The site on this target is a chemical patchwork. A strand lined with aromatic side chains runs beside a greasy helix face, while a neighboring strand offers polar groups and a proline-rich loop closes one edge. A binder must cover the oily surface without stranding polar groups against it, and still satisfy the strands' hydrogen-bonding backbone. The target is a TonB C-terminal domain-containing protein from Spirosoma; the binder is a nanobody. Every structure and binding effect described here is computed, not measured. Residues are numbered sequentially along each chain, not by an antibody scheme.

Target sequence: MNSTVFRLAIISLLCFANYLSNAQSSRDSILYESDRSAQFPGGIGGLYDFIKQSIHYPPSALAEKHKQKVGVQMTISENGAIRSIITPPNLRKDFDDEIHRLIASMPKWLPASKNNQLVESTVFFFVNFIPPK

Starting nanobody: DVQLVESGGGLVQPGGSLRLSCAASGDIPFILGMGWYRQAPGKQRELVATISNDGSIKYADSVKGRFTISRDNAKNTVYLQMNSLRPEDTAVYYCNAKIPVEYGTYKDYWGQGTLVTVSS

Predicted starting complex, target first:
């Protein structure tokens, strides 16, 4: 008769039961904490690669040869569509038109999620207009 | 850098009105939202009203129906119309602006504050 082996077996079953209970609790916590921001395909790196490859310096600004940094805010729907675009007030029309063209050429975004539900959200980023050499 | 300057505070009797304004100036590439917070003596700073870039407005429950936030985006200016003032509205009122610095990251900027005193 080996009570040490029997006690180790019981302890192992209790640890497994506690593990399953903790796994269930952690899964429930993950469901409440599975919040994610909306993302461009490929994340921030994909976004900046897309902007770099797609942006046009407005021909109407070429004589000025100045850098223009523009903040952009967008609403991303629960299905990844871009619903609205907000650019700075008084942004010059040629830069503003290019921002709208650039965004219209974007693929759908990955929508935000909260509590395992896809939700509408806002994102903001910068677009840099660098004059060609 | 960025400066926020509040104005319009003062002494007013209960039931009176005041209008606060706050102008943001400096190197401002973009404003995500602006708002008003207040701090009474011995208390923590609390939200009064905010207005986001998309026009969304939020009020503290204690001021709903009495206070109205508005903005002029071309001037980077936010206003707070305070009606039906009560002694418990006595506080220093601070302007706030949320200004992005990187993708998904912003800084909160604060004004020096303007004192509102509601007393008979």
């Amino acid at each position: 008769m080996n009570s040490t082996v029997f006690r180790l077996a019981i302890i192992s079953l209790l640890c497994f039961a506690n593990y399953l209970s903790n796994a269930q609790s952690s899964r429930d916590s993950i469901l409440y904490e599975s919040d994610r921001s909306a993302q461009f395909p490929g994340g921030i790196g994909g976004l900046y690669d897309f902007i770099k490859q797609s942006i046009h310096y407005p021909p109407s600004a070429l004589a000025e040869k100045h850098k223009q940094k523009v903040g952009v805010q967008m609403t991303i729907s629960e299905n990844g569509a871009i619903r609205s675009i907000i650019t700075p007030p008084n942004l010059r029309k040629d830069f503003d038109d290019e921002i709208h063209r650039l965004i219209a050429s974007m693929p759908k975004w990955l929508p935000a999620s909260k509590n395992n539900q896809l939700v509408e959200s806002t994102v903001f980023f910068f677009v840099n207009f660098i004059p060609p050499k | 850098d960025v400066q926020l300057v509040e104005s319009g505070g003062g002494l007013v009797q209960p039931g009176g009105s005041l209008r606060l304004s706050c102008a943001a100036s400096g190197d401002i590439p973009f404003i995500l939202g602006m708002g008003w917070y207040r701090q009474a003596p011995g208390k923590q700073r609390e939200l009064v009203a905010t207005i986001s870039n998309d026009g969304s407005i939020k009020y503290a429950d204690s001021v709903k129906g009495r206070f109205t936030i508005s903005r002029d985006n071309a001037k980077n200016t936010v206003y707070l119309q305070m009606n039906s003032l009560r002694p418990e509205d006595t506080a220093v009122y601070y302007c706030n602006a949320k200004i992005p610095v990187e993708y998904g990251t912003y800084k909160d900027y604060w004004g020096q504050g303007t004192l509102v005193t509601v007393s008979s």

In the starting design, the binder's first loop places Phe30 across the target's Gly71, Gln73, Ile86, Thr87 and Pro88, with Pro29 on Phe126 and Leu32 on Phe124. From the second loop, Asn53 hydrogen-bonds to target Gln73. In the third loop, Tyr103 sits among the target's Ile44, Leu47, Tyr48 and Phe125, while Pro100 and Tyr106 cover its phenylalanines. This is the first working design; each step below changes two binder residues of whichever design is then current.

Step 1 makes Glu102Met + Gly104Phe in the third loop. Glu102 only grazes the target's Phe124 and Phe126, and Gly104 only grazes Phe124. Carrying Glu102Met + Gly104Phe, the binder is probably a weaker binder than the working design, which stays as it was. Phe104 does gain contact with the target's Trp109, Val123 and Phe124, but Tyr103 leaves Ile44 and Leu47 while picking up Phe126. Perhaps the bulky new ring crowds Tyr103 out of its place.

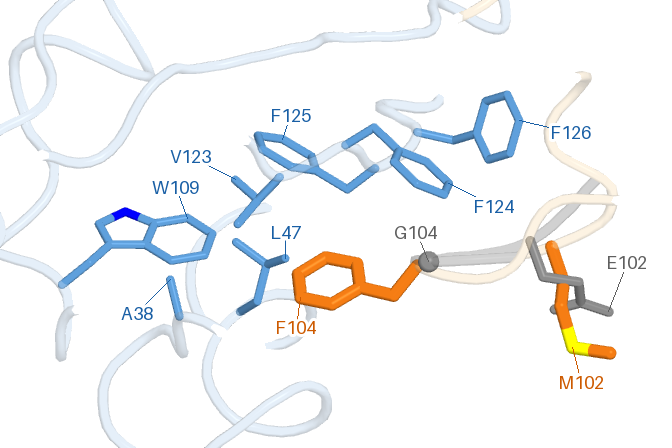
Close-up of Gly104Phe with Glu102Met, the old side chain gray, the new one orange and the target's residues, including Trp109, Val123 and Phe124, blue. The close-ups each come from a single predicted structure, whose polar contacts are dashed; the text goes by what most predictions agree on, which may be fewer bonds.

Step 2 pairs Leu32Pro in the first loop with Val101Tyr in the third. Leu32 rests on target Phe124; Val101 makes slight contact with Phe126. With Leu32Pro + Val101Tyr, the binder is expected to bind far less tightly, so the working design is kept. The variant has no reliably modelled position, so its contacts cannot be read. A likely factor is proline's rigidity, which may disturb the loop.

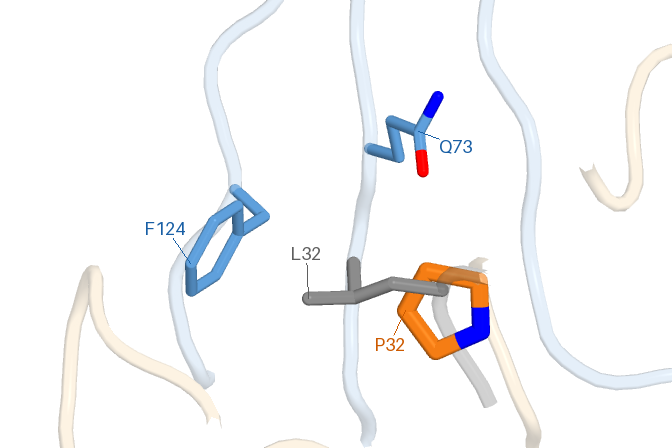
Close-up of Leu32Pro, the variant laid onto the earlier design's pose, with target residues Gln73 and Phe124.

Step 3 makes Phe30Thr + Tyr103Phe. Phe30 spans the target's Gly71 to Pro88 patch, and Tyr103 occupies the helix-side pocket formed by Ile44, Leu47, Tyr48 and Phe125. Should Phe30Thr + Tyr103Phe be made, recognition of the target will, by prediction, deteriorate badly; neither mutation is kept. No trustworthy placement emerges for either new side chain. Threonine is smaller and more polar than phenylalanine, which probably leaves the patch poorly covered.

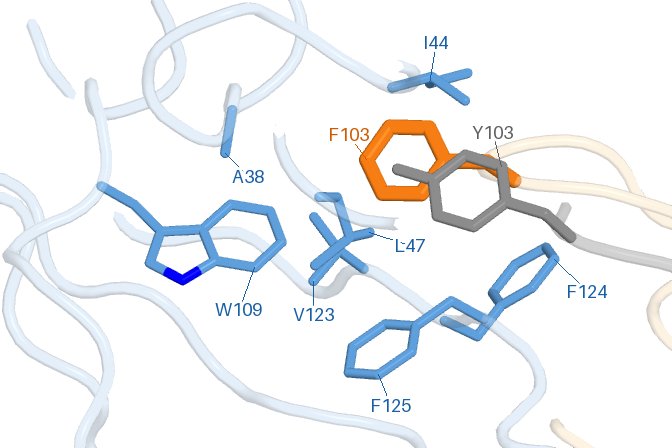
Close-up of Tyr103Phe with target residues including Ile44, Leu47, Trp109 and Phe125.

Step 4 tests Phe30Lys + Tyr106Leu. Phe30 has the contacts just described, and Tyr106 lies against target Phe124. Phe30Lys + Tyr106Leu in the binder — predicted to weaken binding to the target greatly, and the working design stands. The new contacts are again unresolved. Lysine puts a positive charge where an oily ring had been, a plausible cost, although the pair does not separate the two mutations.

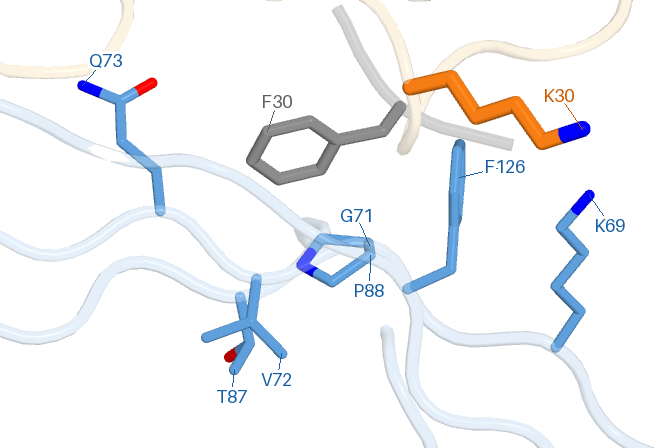
Close-up of Phe30Lys, the variant laid onto the earlier design's pose, with target residues including Gly71, Gln73, Thr87 and Pro88.

Step 5 is gentler on paper: Phe30Tyr + Tyr103Leu. The first adds a hydroxyl to the ring facing target Gln73 and Ile86; the second removes the ring facing target Ile44, Leu47, Tyr48 and Phe125. The Phe30Tyr + Tyr103Leu variant is predicted to lose much of its affinity for the target, and it is set aside. Its pose is too uncertain to interpret contact by contact. Leucine may simply be too small to fill the space left by Tyr103.

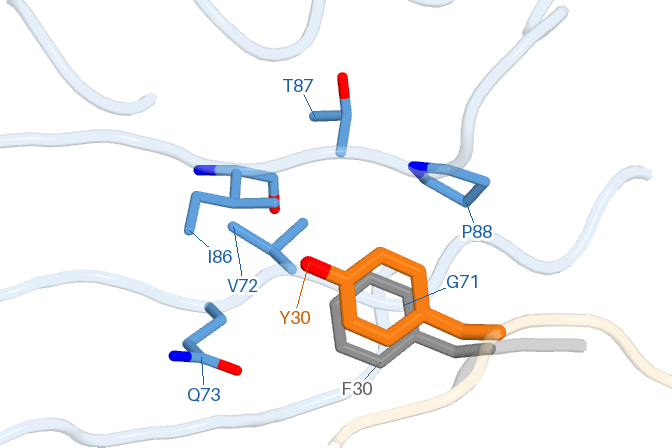
Close-up of Phe30Tyr, the variant laid onto the earlier design's pose, with target residues including Gly71, Gln73, Ile86 and Pro88.

Step 6 makes Asp54His + Gly104Leu. Asp54, in the second loop, has slight contact with the target's Gln73 and Ile86, and Gly104 has little with Phe124. Carrying Asp54His + Gly104Leu, the binder is probably weaker than the working design, which is retained. Neither new side chain is placed with confidence, and the contacts offer no explanation.

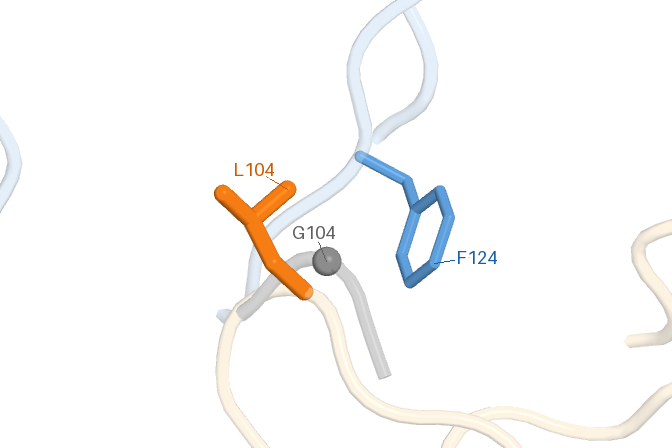
Close-up of Gly104Leu, the variant laid onto the earlier design's pose, with target residue Phe124.

Step 7 combines Phe30Asn with Glu102Trp. Phe30 still covers the target's Gly71 to Pro88 patch, while Glu102 lies at the margin of Phe124 and Phe126. With Phe30Asn + Glu102Trp, the binder is expected to bind much less tightly, and nothing carries forward. The model cannot settle the new arrangement. Asparagine's polar amide is probably a poor substitute for a greasy ring here.

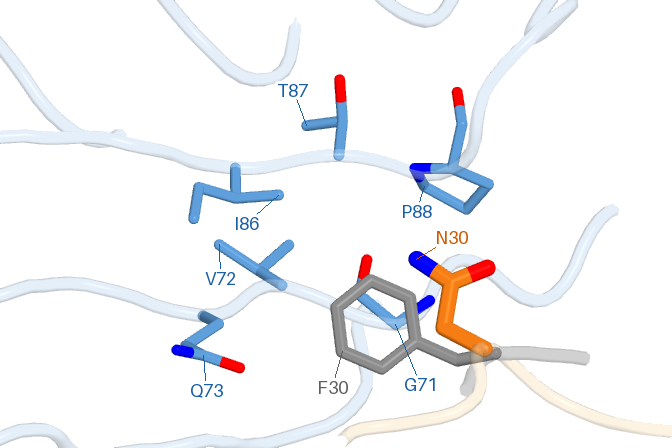
Close-up of Phe30Asn, the variant laid onto the earlier design's pose, with target residues including Gly71, Gln73, Ile86 and Pro88.

Step 8 makes Leu32Ile + Gly104Lys. Both original residues face target Phe124, Leu32 firmly and Gly104 marginally. Should Leu32Ile + Gly104Lys be made, recognition of the target is predicted to deteriorate, so the working design remains. No dependable contacts are available for the variant. The charge that lysine brings close to an aromatic surface may be part of the problem.

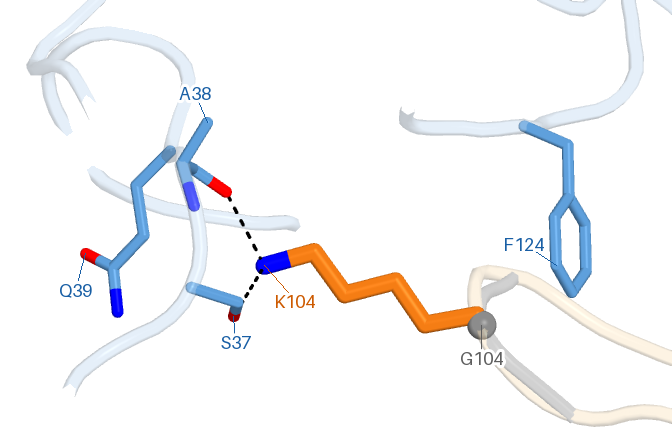
Close-up of Gly104Lys with target residues Ser37, Ala38, Gln39 and Phe124.

Step 9 returns to Phe30Asn, now with Asp54Val. Phe30 has its broad contact with the target, and Asp54 its slight one with Gln73 and Ile86. Phe30Asn + Asp54Val in the binder — predicted to weaken binding to the target severely; both mutations are dropped. The interface is once more unresolved. Polar asparagine in an oily setting remains a reasonable suspect, but not a proven one, since it has never been tried alone.

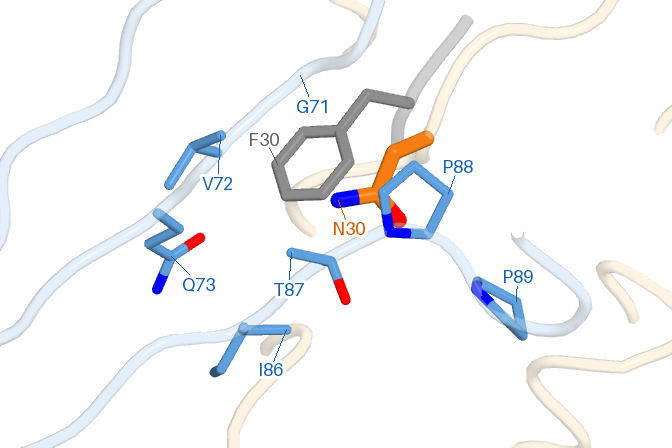
Close-up of Phe30Asn, the variant laid onto the earlier design's pose, with target residues including Gln73, Ile86, Pro88 and Pro89.

Step 10 makes Val101Met + Gly104Met in the third loop. Val101 touches target Phe126 lightly, and Gly104 does the same to Phe124. The Val101Met + Gly104Met variant is predicted to gain a great deal of affinity for the target, and it becomes the working design. Met101 still has only light contact with Phe126. Met104, however, now lies on the target's Val123 and Phe124, and its backbone hydrogen-bonds with the backbone of Phe124. A long, apolar side chain plausibly suits this surface.

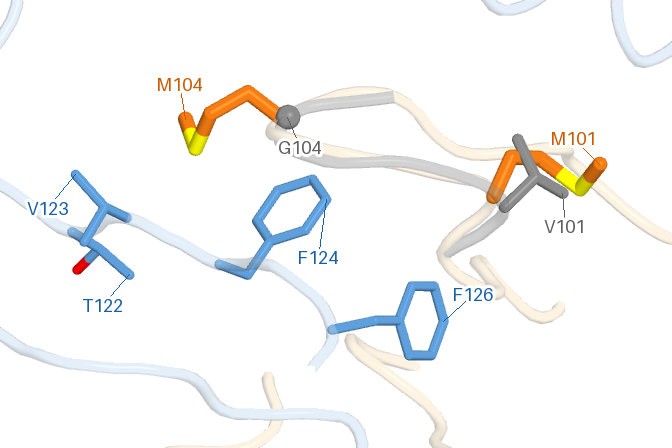
Close-up of Gly104Met and Val101Met, the old binder laid onto the new pose, with target residues Thr122, Val123, Phe124 and Phe126.

Step 11 starts from that design and makes Pro29Phe + Met104Asn. Pro29 leans on target Phe126; Met104 has the contacts just gained. Carrying Pro29Phe + Met104Asn, the binder is probably a far weaker one than the working design, which is unchanged. Phe29 moves to target Lys69. Asn104 keeps the backbone pairing and Val123, and its side chain adds a hydrogen bond to the backbone of Phe124, but it no longer covers that residue's ring. Tyr103 also gains a side-chain hydrogen bond to the backbone of Ala38, while Phe30 loses Val72. Extra polar bonds apparently do not repay the lost apolar contact.

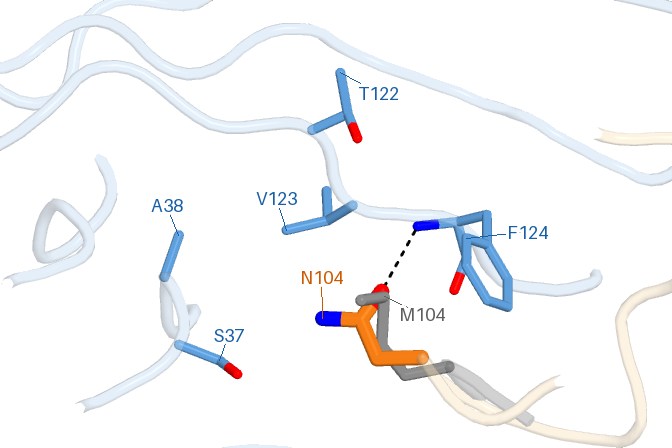
Close-up of Met104Asn with target residues including Ala38, Val123 and Phe124.

Step 12 makes Leu32Ala + Thr105Tyr. Leu32 sits on target Phe124, which Thr105 meets only at its edge. With Leu32Ala + Thr105Tyr, the binder is expected to bind far less tightly, and the working design holds. The variant's contacts are not reliably defined. Alanine is probably too short to replace leucine's cover over the ring.

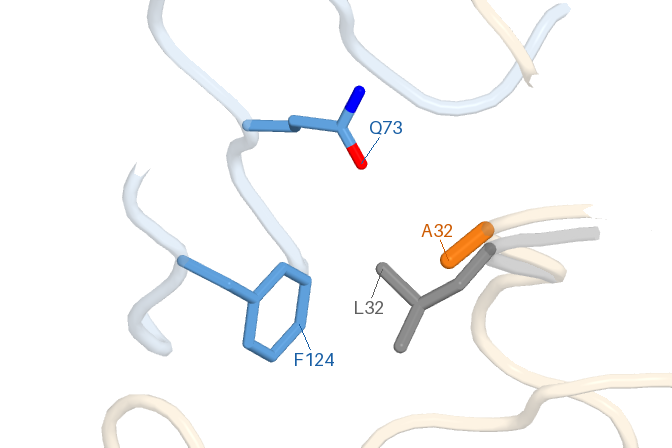
Close-up of Leu32Ala with target residues Gln73 and Phe124.

Step 13 makes Tyr103Leu + Tyr109Asp. Tyr103 now touches the target's Ile44, Leu47 and Phe125; Tyr109 has no lasting contact with it. Should Tyr103Leu + Tyr109Asp be made, recognition of the target will, by prediction, deteriorate sharply, and both are discarded. The pose shifts and Leu103 keeps only Ile44. Binder Glu102 gains a salt bridge with target Lys69 and contact with Phe126, but Pro29 loses Phe126, Ala74 loses its backbone hydrogen bond to Asn90, and Met104 loses its backbone pairing with Phe124. The smaller, ringless side chain likely fills the helix-side pocket poorly.

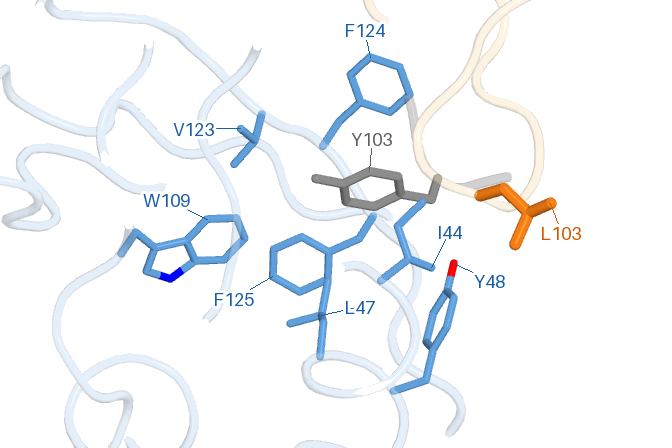
Close-up of Tyr103Leu with target residues including Ile44, Leu47, Tyr48 and Phe125.

Step 14 makes Asp54Leu + Tyr106Arg. Asp54 brushes target Ile86, and Tyr106 covers Phe124. Asp54Leu + Tyr106Arg in the binder — predicted to weaken binding to the target greatly; the working design persists. Leu54 does settle on Ile86, but Arg106 has little hold on Phe124. The pose shifts too, and Phe30 gives up Ile86, Thr87 and Pro88. Trading an aromatic ring for a charged chain is a likely contributor.

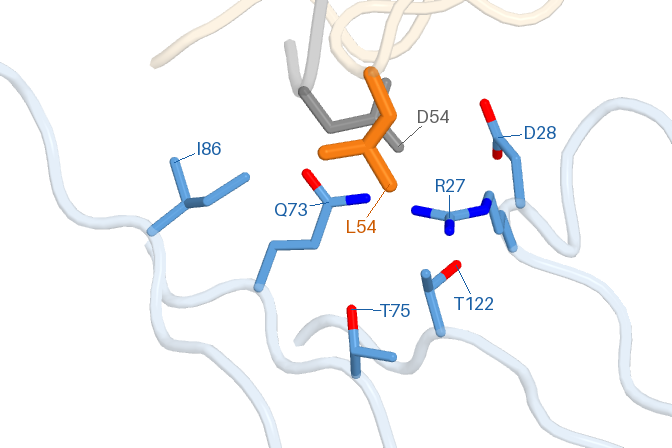
Close-up of Asp54Leu with target residues including Gln73, Thr75, Ile86 and Thr122.

Step 15 makes Pro100Asn + Asp108Asn. Pro100 rests on the target's Phe124 and Phe126, whereas Asp108 has no steady contact. The Pro100Asn + Asp108Asn variant is predicted to lose much affinity for the target, and is not adopted. Its new contacts cannot be assigned. Replacing apolar proline with polar asparagine beside two phenylalanines is the probable liability.

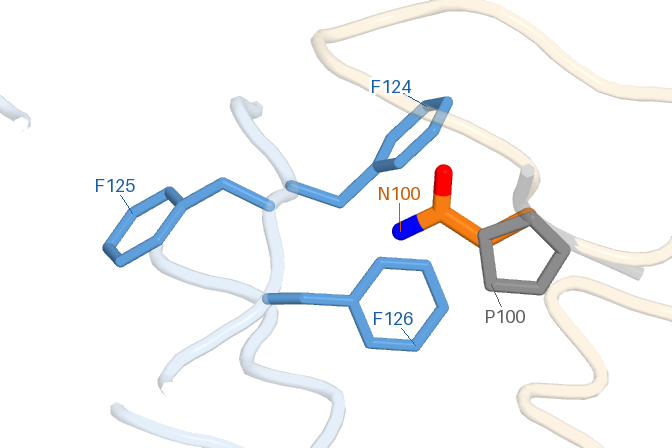
Close-up of Pro100Asn, the variant laid onto the earlier design's pose, with target residues Phe124, Phe125 and Phe126.

Step 16 makes Phe30Leu + Met101Val, the second restoring the starting residue. Phe30 touches the target's Gly71, Val72, Gln73, Ile86, Thr87 and Pro88; Met101 grazes Phe126. Carrying Phe30Leu + Met101Val, the binder is probably a stronger binder than the working design, and it takes that role. Leu30 keeps Gly71, Val72, Thr87 and Pro88 but gives up Gln73 and Ile86, and Val101 stays marginal. Pro29 gains a backbone-to-backbone hydrogen bond with Gly71. The smaller apolar side chain may let the loop sit closer to the strand.

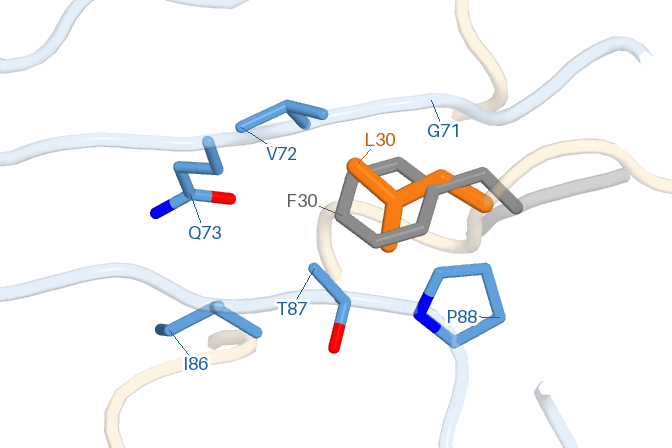
Close-up of Phe30Leu with target residues including Gly71, Gln73, Ile86 and Pro88.

Step 17 makes Leu30Ile + Asn53Glu. Leu30 has the contacts just listed, and Asn53 hydrogen-bonds to target Gln73 while touching Ile86. With Leu30Ile + Asn53Glu, the binder is expected to bind far less tightly, so Leu30 and Asn53 remain. Ile30 gains Ile86 but loses Pro88; Glu53 keeps Ile86 but loses the hydrogen bond to Gln73. That lost bond may contribute, though it hardly seems enough to explain so large a drop.

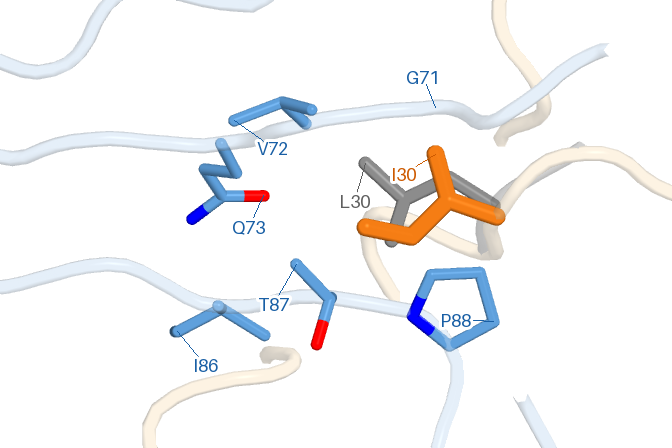
Close-up of Leu30Ile, the old binder laid onto the new pose, with target residues including Gly71, Val72, Ile86 and Pro88.

Step 18 makes Pro29Phe + Tyr103Phe, two mutations seen before with other partners. Pro29 pairs backbone to backbone with target Gly71 and touches Phe126; Tyr103 contacts Ile44, Leu47 and Phe125. Should Pro29Phe + Tyr103Phe be made, recognition of the target is predicted to improve, and the pair joins the working design. The pose shifts. Phe29 keeps the Gly71 pairing and reaches Pro88, Asn90 and Leu91. Phe103 keeps its old contacts, adds Trp109 and Val123, and makes a backbone hydrogen bond to Tyr48. Leu30 moves from Gly71, Val72 and Thr87 to Lys69, Val70 and Phe126. Two apolar rings plausibly suit these greasy surroundings.

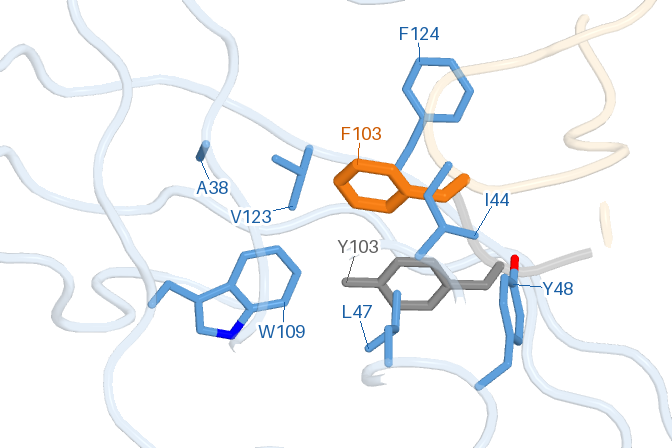
Close-up of Tyr103Phe, the old binder laid onto the new pose, with target residues including Ile44, Leu47, Trp109 and Val123.

The best design overall is therefore the one from step 18. It differs from the start by Pro29Phe, Phe30Leu, Tyr103Phe and Gly104Met, and is predicted to bind far more strongly.

Final nanobody: DVQLVESGGGLVQPGGSLRLSCAASGDIFLILGMGWYRQAPGKQRELVATISNDGSIKYADSVKGRFTISRDNAKNTVYLQMNSLRPEDTAVYYCNAKIPVEFMTYKDYWGQGTLVTVSS

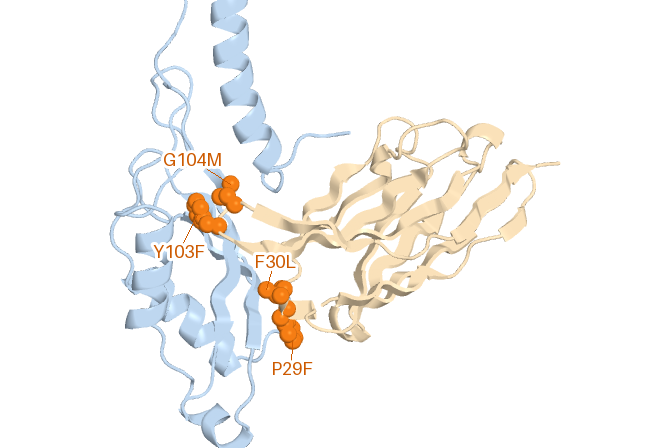
The whole final complex, target pale blue and binder pale orange, with the side chains that differ from the start as orange spheres.

What does this target want from a binder? The predictions favor apolar side chains over its phenylalanine-rich strand and helix face, with backbone hydrogen bonds along the strands. Because every step changes two residues, each lesson about a single position is provisional.

Position 103 carries the helix-side pocket and favors an aromatic ring: tyrosine serves, phenylalanine appears in the best design, and leucine falls far behind in both its pairings. Position 104 favors methionine over Val123 and Phe124; phenylalanine, leucine, lysine and asparagine all sit in weaker pairs, so being apolar is not sufficient. Position 30 favors leucine, with phenylalanine workable, while threonine, lysine, asparagine and tyrosine all accompany large losses. Isoleucine does too, but alongside Asn53Glu. Phenylalanine at 29 depends on context, appearing in one losing pair and one winning one.

Leu32, Pro100 and Tyr106 are best left to cover the phenylalanines, since every pair that replaces one of them is predicted to be weaker. Asn53 and Asp54 are also safer kept, though the reason is less clear; in the final model Asn53 rests on Pro88 and Pro89, with no hydrogen bond to Gln73. Above all, avoid putting charged or polar side chains against the oily surface, and do not count on a new hydrogen bond or salt bridge to make up for lost apolar contact.